Side-chain substitutions in a minibinder against antitermination protein Q

The starting design is an 84-residue helical minibinder that rests its first and third helices against its target, antitermination protein Q. Nothing here is measured; every structure and every effect on binding is predicted.

Target sequence: MRDLKKVLGLWGGWAAADHSGLDYSHIAAGFKGLLPHSGKSRLCCTDDDALIIEGCLARLRDKKPYEHSLLVAHYLYGISKRKIAKKLKKDEKMVRVEIQMAEGFIDGCLSMINVTLDMDT

Starting design: SNKALELIKQIEELMIKFAEVARKKKAARGDKKKEAKFNKELIDISDQIANLLKQLAKEVGPEQQNAYASLMQLHVWNKILYID

A model of the two together, with the target as the first chain:
């Protein structure tokens, strides 16, 4: 069984370095410079792994944009699930379930792809 | 539809205003009174966006689904990232 916390954590480090491939809104330019400071010292996946993971995330975004936003908040921006729940005025257990379901979606997407990630070797 | 496009434009204008107030709040870091004032403004703008997003959800067709998804995501991120 693949460790999705490792996969998405390494993806988050990659994405945070230059925010490459993270333009989810045509008005996102107005928020440039407002993003949380994310450390350049974070462990990152390879560019090849990131492209595969980005494809899976794009599928999640199309089907479940709310759940996708939670994964980005947690794994890219480093916001704790407790703080996410507080900010959204939702039960923490519900947010944890929603993130776990989103992780399962990504796991399913990766299982359908017949490639080994660099992080797996 | 024309109504969906009008709603999208209104939400986008509010998102730009949200970003401006978020910058003012960041610049006021350390001044608790100014931070609270701007935070209250951010909450008010966010509530207006939420109301318009509810209306937009009833009006979108297939051709606006991508725009709707993007605005919904940004709305959620705004609440998580910029509001206390």
């Amino acid at each position: 069984m693949r460790d999705l916390k490792k996969v998405l954590g390494l993806w988050g480090g990659w994405a945070a370095a230059d925010h490459s491939g993270l333009d989810y809104s045509h008005i996102a330019a107005g928020f440039k410079g407002l993003l949380p400071h994310s450390g350049k010292s974070r462990l990152c996946c390879t560019d090849d792994d990131a492209l595969i993971i980005e494809g899976c995330l794009a599928r999640l975004r199309d089907k479940k944009p709310y759940e996708h936003s939670l994964l980005v908040a947690h794994y890219l921006y480093g916001i704790s699930k407790r703080k996410i729940a507080k900010k959204l005025k939702k039960d923490e257990k519900m947010v944890r379930v929603e993130i776990q379901m989103a992780e399962g979606f990504i796991d399913g997407c990766l299982s359908m792809i017949n490639v080994t990630l660099d992080m797996d070797t | 539809s024309n109504k969906a496009l009008e709603l999208i434009k209104q939400i986008e204008e509010l998102m730009i205003k949200f970003a401006e107030v978020a910058r003012k709040k960041k610049a006021a870091r350390g001044d608790k009174k100014k931070e609270a004032k701007f935070n209250k403004e951010l909450i008010d703008i966010s509530d207006q966006i939420a109301n318009l997003l509810k209306q937009l959800a009833k009006e979108v067709g297939p051709e606006q689904q991508n725009a709707y998804a993007s605005l919904m995501q940004l709305h959620v991120w705004n609440k998580i990232l910029y509001i206390d």

Binder helix 1 follows the target from H26 to L34. Its E12 and M15 meet target I27, F18 and A19 meet target F31, and R23 and K26 hydrogen-bond to the target backbone. Binder helix 3 crosses the target's R61, Y66, H68, S69 and V72, and also reaches back to I27 and F31. Near its end, binder I80 lies among target I79, I84, K87 and L88, and the binder's terminal D84 forms a salt bridge with target K87. Each mutant is made from, and compared with, the best design so far, called the parent.

1. Relative to the starting design, W to I at position 77 strengthens the predicted association with the target. In helix 3, the tryptophan touches target S69 and V72 and hydrogen-bonds to the S69 backbone. Isoleucine gives up that bond but keeps both neighbors and adds target L22, A73 and Y77. Binder N66 also loses its hydrogen bond to target R61. A compact, branched side chain appears to fit this largely nonpolar patch well enough to outweigh both losses. This mutant becomes the parent.

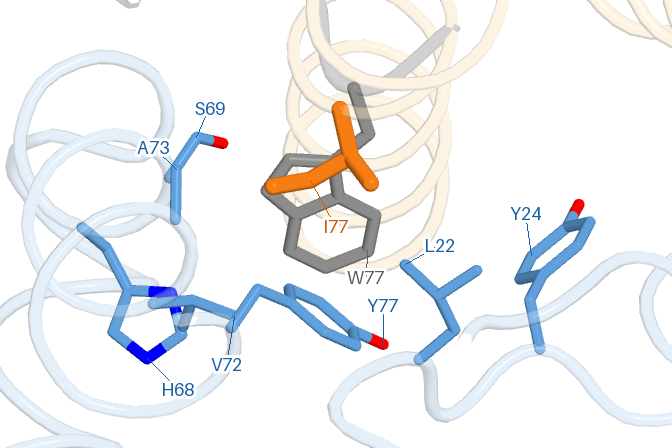
W to I at position 77, with the old side chain in gray, the new one in orange, and target residues including L22, S69, V72, A73 and Y77 in blue. Here and below, any dashes link polar atoms that lie close in one sampled model; the text goes by what most predictions agree on, which may be fewer bonds.

2. M to V at position 72 with Y to F at position 82, both in helix 3, is expected to raise affinity. Valine keeps methionine's contact with target P65. Phenylalanine stays against target F31 and L34, trading the tyrosine's hydrogen bond to the L34 backbone for contact with L35. Elsewhere, binder I80 gains target K87, binder A69 leaves target P65, and binder E12 and K26 lose hydrogen bonds. A plain aromatic ring may suit this hydrophobic stretch, but neither substitution can be credited alone. Both are carried forward.

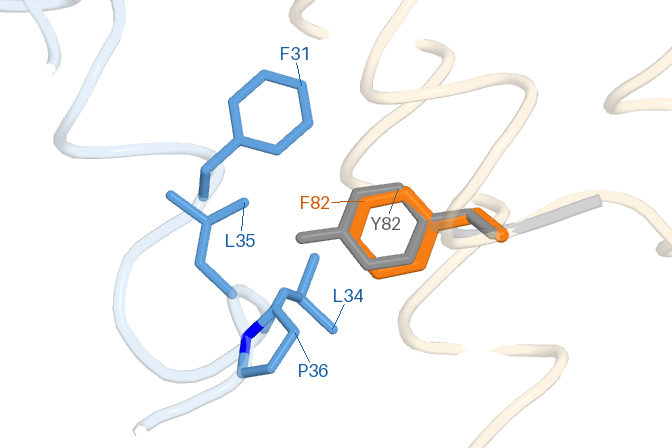
Y to F at position 82, with target F31, L34, L35 and P36.

3. Applied to the parent, F to E at position 18 with I to R at position 77 strongly disfavors predicted binding. In the parent, F18 of helix 1 lies against target F31, and I77 against target S69, V72, A73 and Y77. The mutant cannot be placed reliably on the target. Both substitutions bring charge to mostly nonpolar surfaces, where shedding water is probably costly, though their separate shares are unknown.

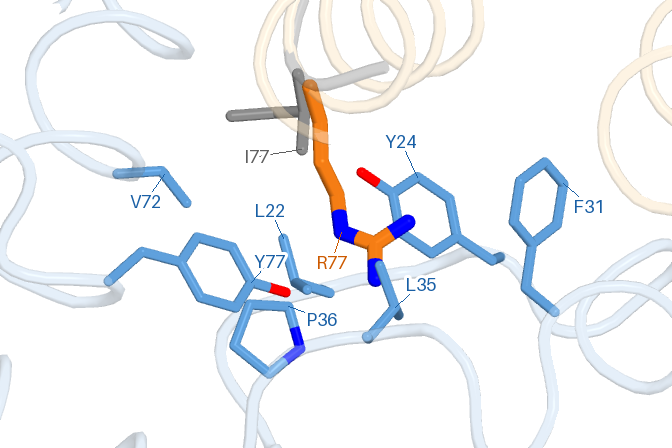
I to R at position 77, overlaid on the parent's pose near target L22, Y24, V72 and Y77.

4. Relative to the parent, F to K at position 82 greatly weakens the modelled association. Phenylalanine sits among target F31, L34 and L35, and with lysine no dependable binding arrangement emerges. Since tyrosine and phenylalanine both occupy this site, it likely needs a broad ring surface that a flexible, charged chain cannot supply.

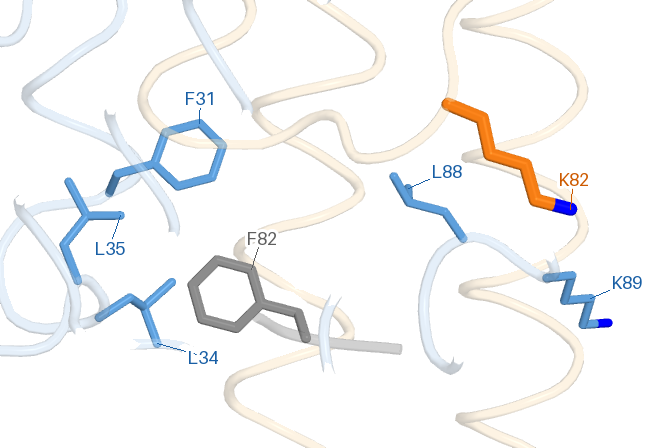
F to K at position 82, overlaid on the parent's pose near target F31, L34 and L35.

5. V to I at position 76 is expected to leave affinity about intact. Either helix 3 side chain touches target Y66, S69 and L88, so the extra carbon finds no new partner. Gains and losses elsewhere seem to balance: binder K26, for example, recovers its hydrogen bond to the target G33 backbone, while binder M15 leaves target I27. The parent keeps valine.

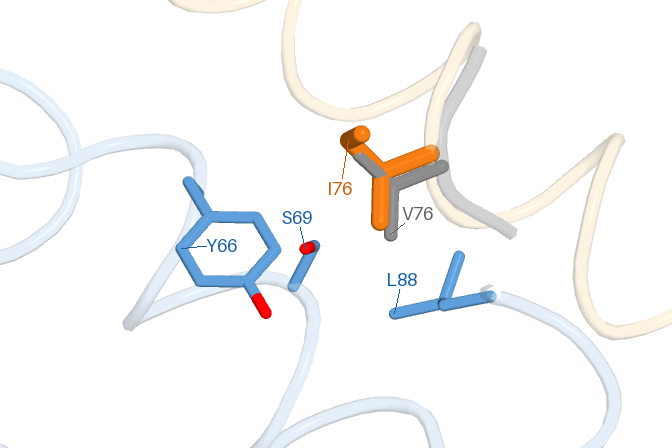
V to I at position 76, with target Y66, S69 and L88.

6. Applied to the parent, I to Y at position 80 is predicted to disfavor binding heavily. Isoleucine, late in helix 3, nestles among target I79, I84, K87 and L88. The mutant's placement is too uncertain to read contacts from. Tyrosine's long, rigid ring is plausibly too large for this mostly aliphatic pocket.

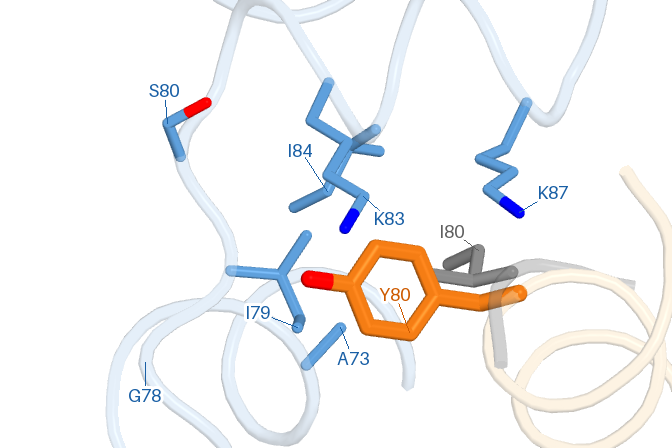
I to Y at position 80, overlaid on the parent's pose near target A73, I79, I84 and K87.

7. Compared with the parent, L to A at position 81 sharply weakens the computed association. Alanine still touches target P36 from helix 3, as leucine does. Binder R23 and Q65 lose hydrogen bonds to the backbone of target K32 and D62, while binder K26, A69 and I80 gain contacts. These mixed shifts do not explain so large a drop; a methyl group may simply cover too little nonpolar surface.

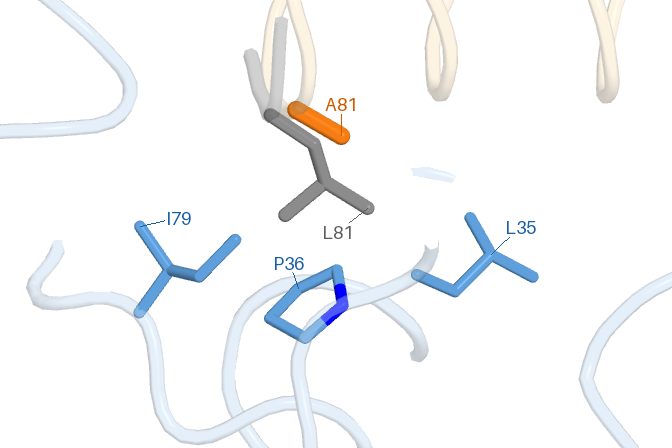
L to A at position 81, with target L35, P36 and I79.

8. S to W at position 70 is expected to leave affinity much as it is. This helix 3 serine only grazes target D23, whereas tryptophan rests against it. Binder A69, I80 and L81 pick up target P65, A73 and Y77 respectively, and I80 loses target K87. There seems to be room for bulk here, but little reward for laying a ring beside an aspartate. Serine stays.

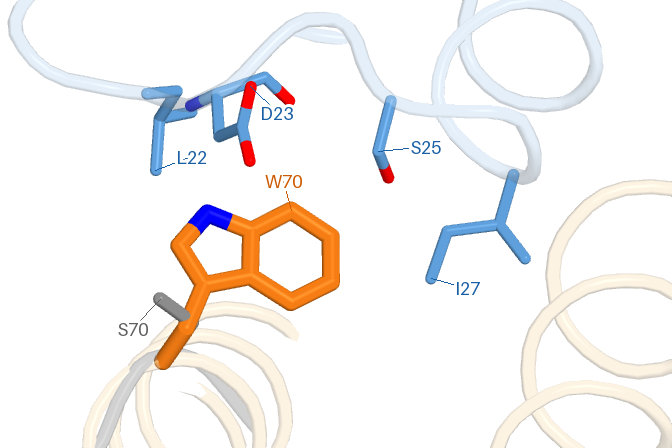
S to W at position 70, with target L22, D23, S25 and I27.

9. Applied to the parent, Q to S at position 73 strongly favors predicted binding. Glutamine extends from helix 3 to target L22 and S69; serine instead touches target P65 and hydrogen-bonds to H68. Binder K26 gains target L34 and a bond to the G33 backbone, and binder A69 meets target D62, while binder Q65, I77 and I80 give up some contact. The shorter side chain may let the helix seat more comfortably while offering the histidine a hydroxyl. This mutant becomes the parent.

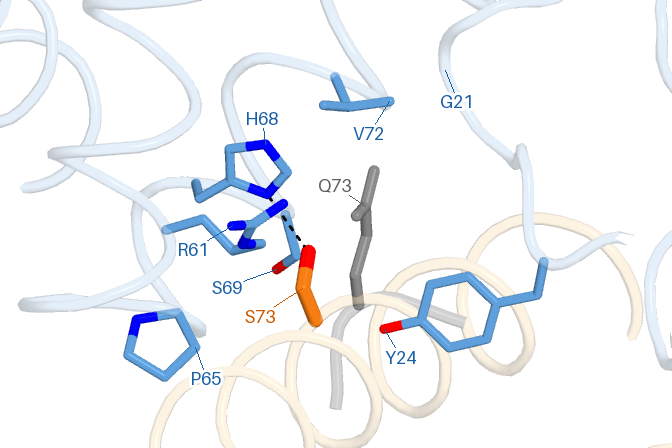
Q to S at position 73, with target residues including P65, H68 and S69.

10. Relative to the new parent, I to V at position 16 with I to W at position 77 greatly weakens the predicted association. In helix 1, valine loses isoleucine's steady contact with target I27. Tryptophan touches target L22 and S69 but forfeits V72 and Y77. Binder V76 also leaves target L88, and the binder I80 backbone loses its bond to target K87. Mutant 1 suggests that tryptophan contributes to the drop, but the two effects are not separated here.

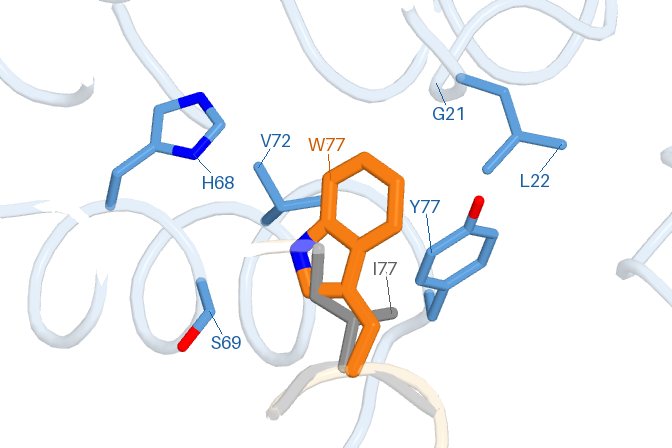
I to W at position 77, with target residues including L22, S69, V72 and Y77.

11. L to I at position 71 is expected to lower affinity a great deal. This helix 3 leucine has no consistent contact with the target, yet the mutant has no trustworthy docked position. Interface contacts do not explain the result. Isoleucine branches closer to the backbone and might disturb the helix or the binder's internal packing.

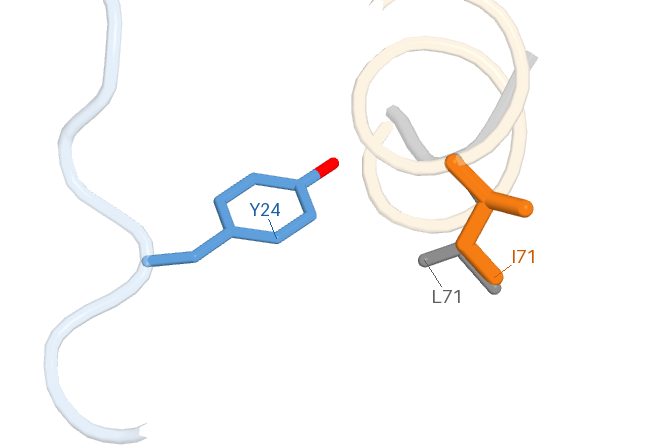
L to I at position 71, overlaid on the parent's pose near target Y24.

12. Applied to the parent, Q to N at position 65 is roughly neutral for predicted binding. Both amides, early in helix 3, only brush target D62. Shortening a side chain so loosely engaged appears to cost and gain little, and glutamine is retained.

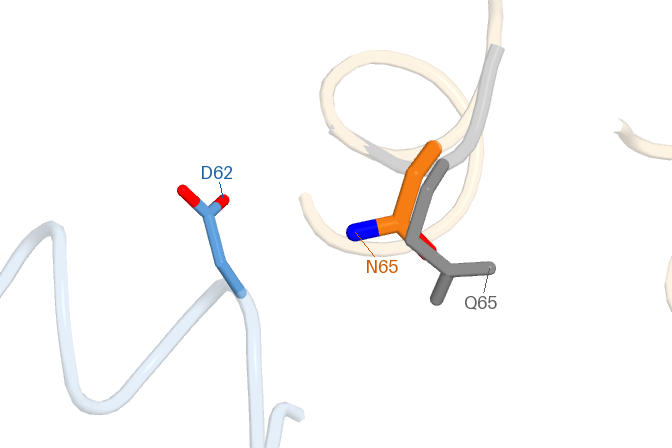
Q to N at position 65, with target D62.

13. Against the parent, F to Y at position 38 with L to K at position 74 severely weakens the modelled association. Binder F38, in helix 2, makes no lasting target contact, while L74 in helix 3 lies against target Y24 and I27. How the mutant would sit is unresolved. Charge at a hydrophobic contact is the likelier cause on chemical grounds, but this pair alone cannot establish that.

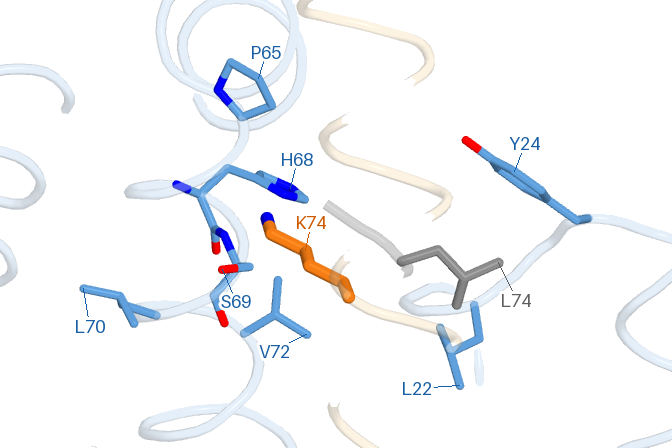
L to K at position 74, overlaid on the parent's pose near target L22, Y24, H68 and S69.

14. I to W at position 80 is expected to lower affinity steeply. Tryptophan keeps target I84, L88 and the backbone hydrogen bond to K87, and now leans on K87 too, but it loses target A73 and I79. Binder V76 comes away from target Y66 and L88, and binder K26 from target L34. Together with mutant 6, this suggests that large aromatics fit the pocket poorly and can unseat neighboring contacts.

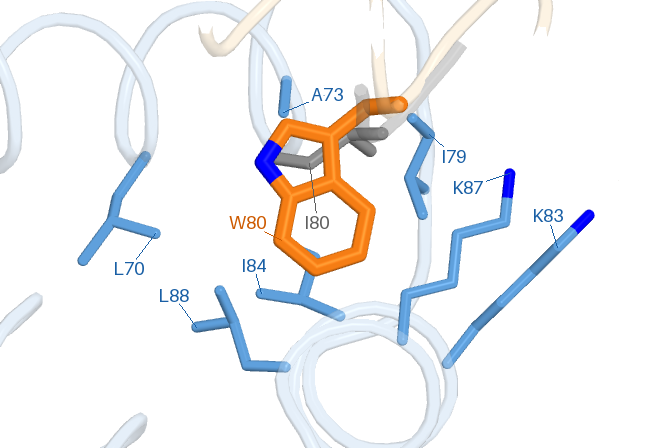
I to W at position 80, with target residues including A73, I79, I84, K87 and L88.

15. Applied alone to the parent, F to Y at position 38 is predicted to be about neutral for binding. Neither ring steadily engages the target from helix 2, and the added hydroxyl seems harmless. That points to the lysine as the source of the loss in mutant 13. The parent keeps phenylalanine.

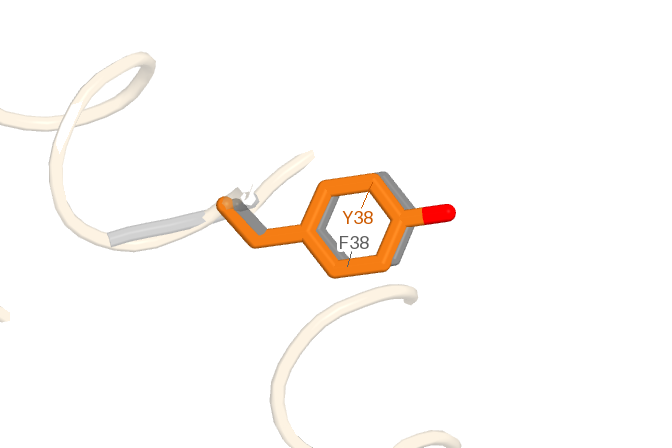
F to Y at position 38, with no target residue near enough to draw.

16. Relative to the parent, L to I at position 81 scarcely alters the computed association. Leucine here touches target P36, Y77 and I79, and isoleucine keeps P36 and Y77. Set beside the alanine of mutant 7, this implies that nonpolar bulk matters more than the exact branching. Leucine stays.

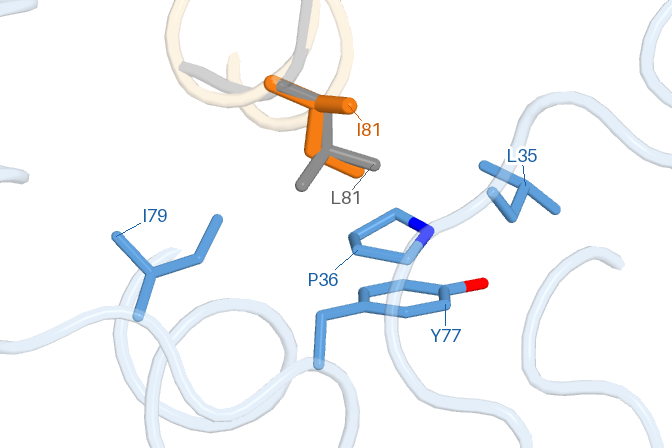
L to I at position 81, with target L35, P36, Y77 and I79.

17. V to T at position 76 is expected to leave affinity essentially intact. Threonine has nearly the shape of valine and meets the same target residues, Y66, S69 and L88. With isoleucine also tolerated, the site appears to accept modest beta-branched side chains, with or without a hydroxyl. The substitution is not carried forward.

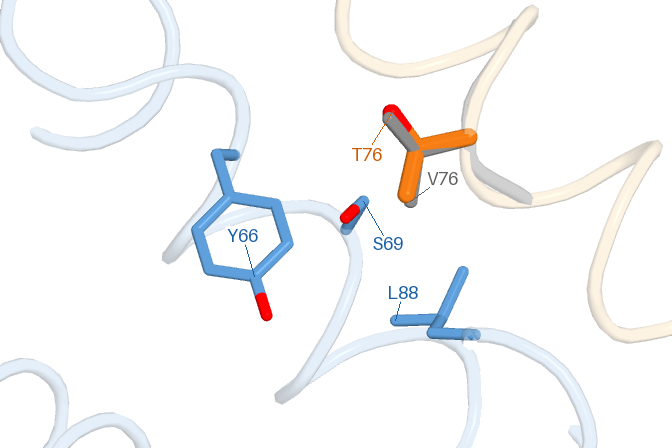
V to T at position 76, with target Y66, S69 and L88.

18. Applied to the parent, S to Y at position 73 strongly disfavors predicted binding. Serine fits beside target P65 and hydrogen-bonds to H68, whereas the tyrosine mutant yields no reliable complex. Tyrosine also has a hydroxyl, but holds it at the far end of a bulky ring. As serine outperforms glutamine too, space here is probably tight.

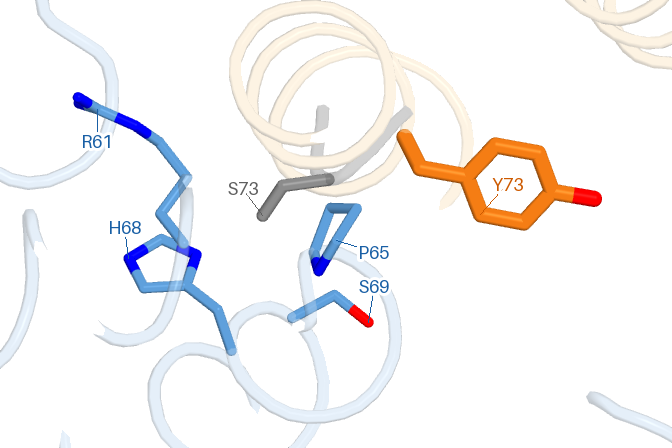
S to Y at position 73, overlaid on the parent's pose near target R61, P65, H68 and S69.

19. Relative to the parent, L to K at position 74 on its own greatly weakens the predicted association. Leucine covers target Y24 and I27, and with lysine the binder's position again becomes uncertain. This substitution is therefore enough to account for mutant 13, presumably because it replaces hydrophobic packing with a charge that is costly to bury.

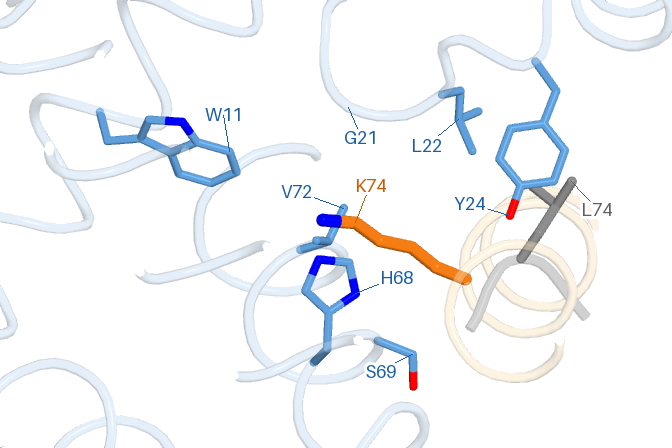
L to K at position 74, overlaid on the parent's pose near target W11, L22, Y24 and V72.

The best design overall is mutant 9, which is predicted to bind far better than the start and has a confidently modelled interface. It carries M to V at position 72, Q to S at position 73, W to I at position 77 and Y to F at position 82.

Final design: SNKALELIKQIEELMIKFAEVARKKKAARGDKKKEAKFNKELIDISDQIANLLKQLAKEVGPEQQNAYASLVSLHVINKILFID

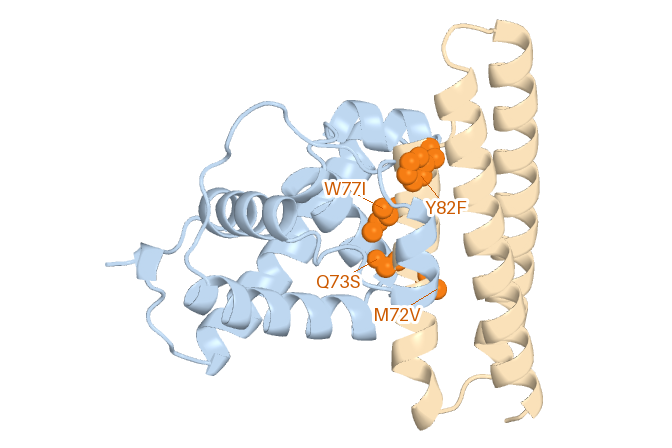
The whole final complex, with the target in pale blue, the binder in pale orange and the side chains that differ from the start as orange spheres.

Against this target, the predictions favor a binder whose helix 3 presents a closely fitted hydrophobic face. That means leucine at 74 for target Y24 and I27, isoleucine at 77 for target S69, V72 and Y77, and isoleucine at 80 for the pocket of target A73, I79, I84 and L88. They also favor leucine or isoleucine at 81 over target P36, and an aromatic ring at 82 for target F31, L34 and L35. Position 73 does best with a small, polar serine that bonds to target H68.

Helix 1 adds nonpolar contact with target I27 and F31, and its R23 and K26 bond to the target backbone, while the binder's tail holds target K87. The individual worth of these contacts is untested. Binder positions 38, 65, 70 and 76 tolerate the substitutions tried, without clear gain.

The predictions argue against lysine at 74 or 82, large aromatics at 73, 77 or 80, alanine at 81, and introducing charges at 18 and 77 together. They also favor keeping leucine at 71, where even a conservative substitution away from direct target contact is costly.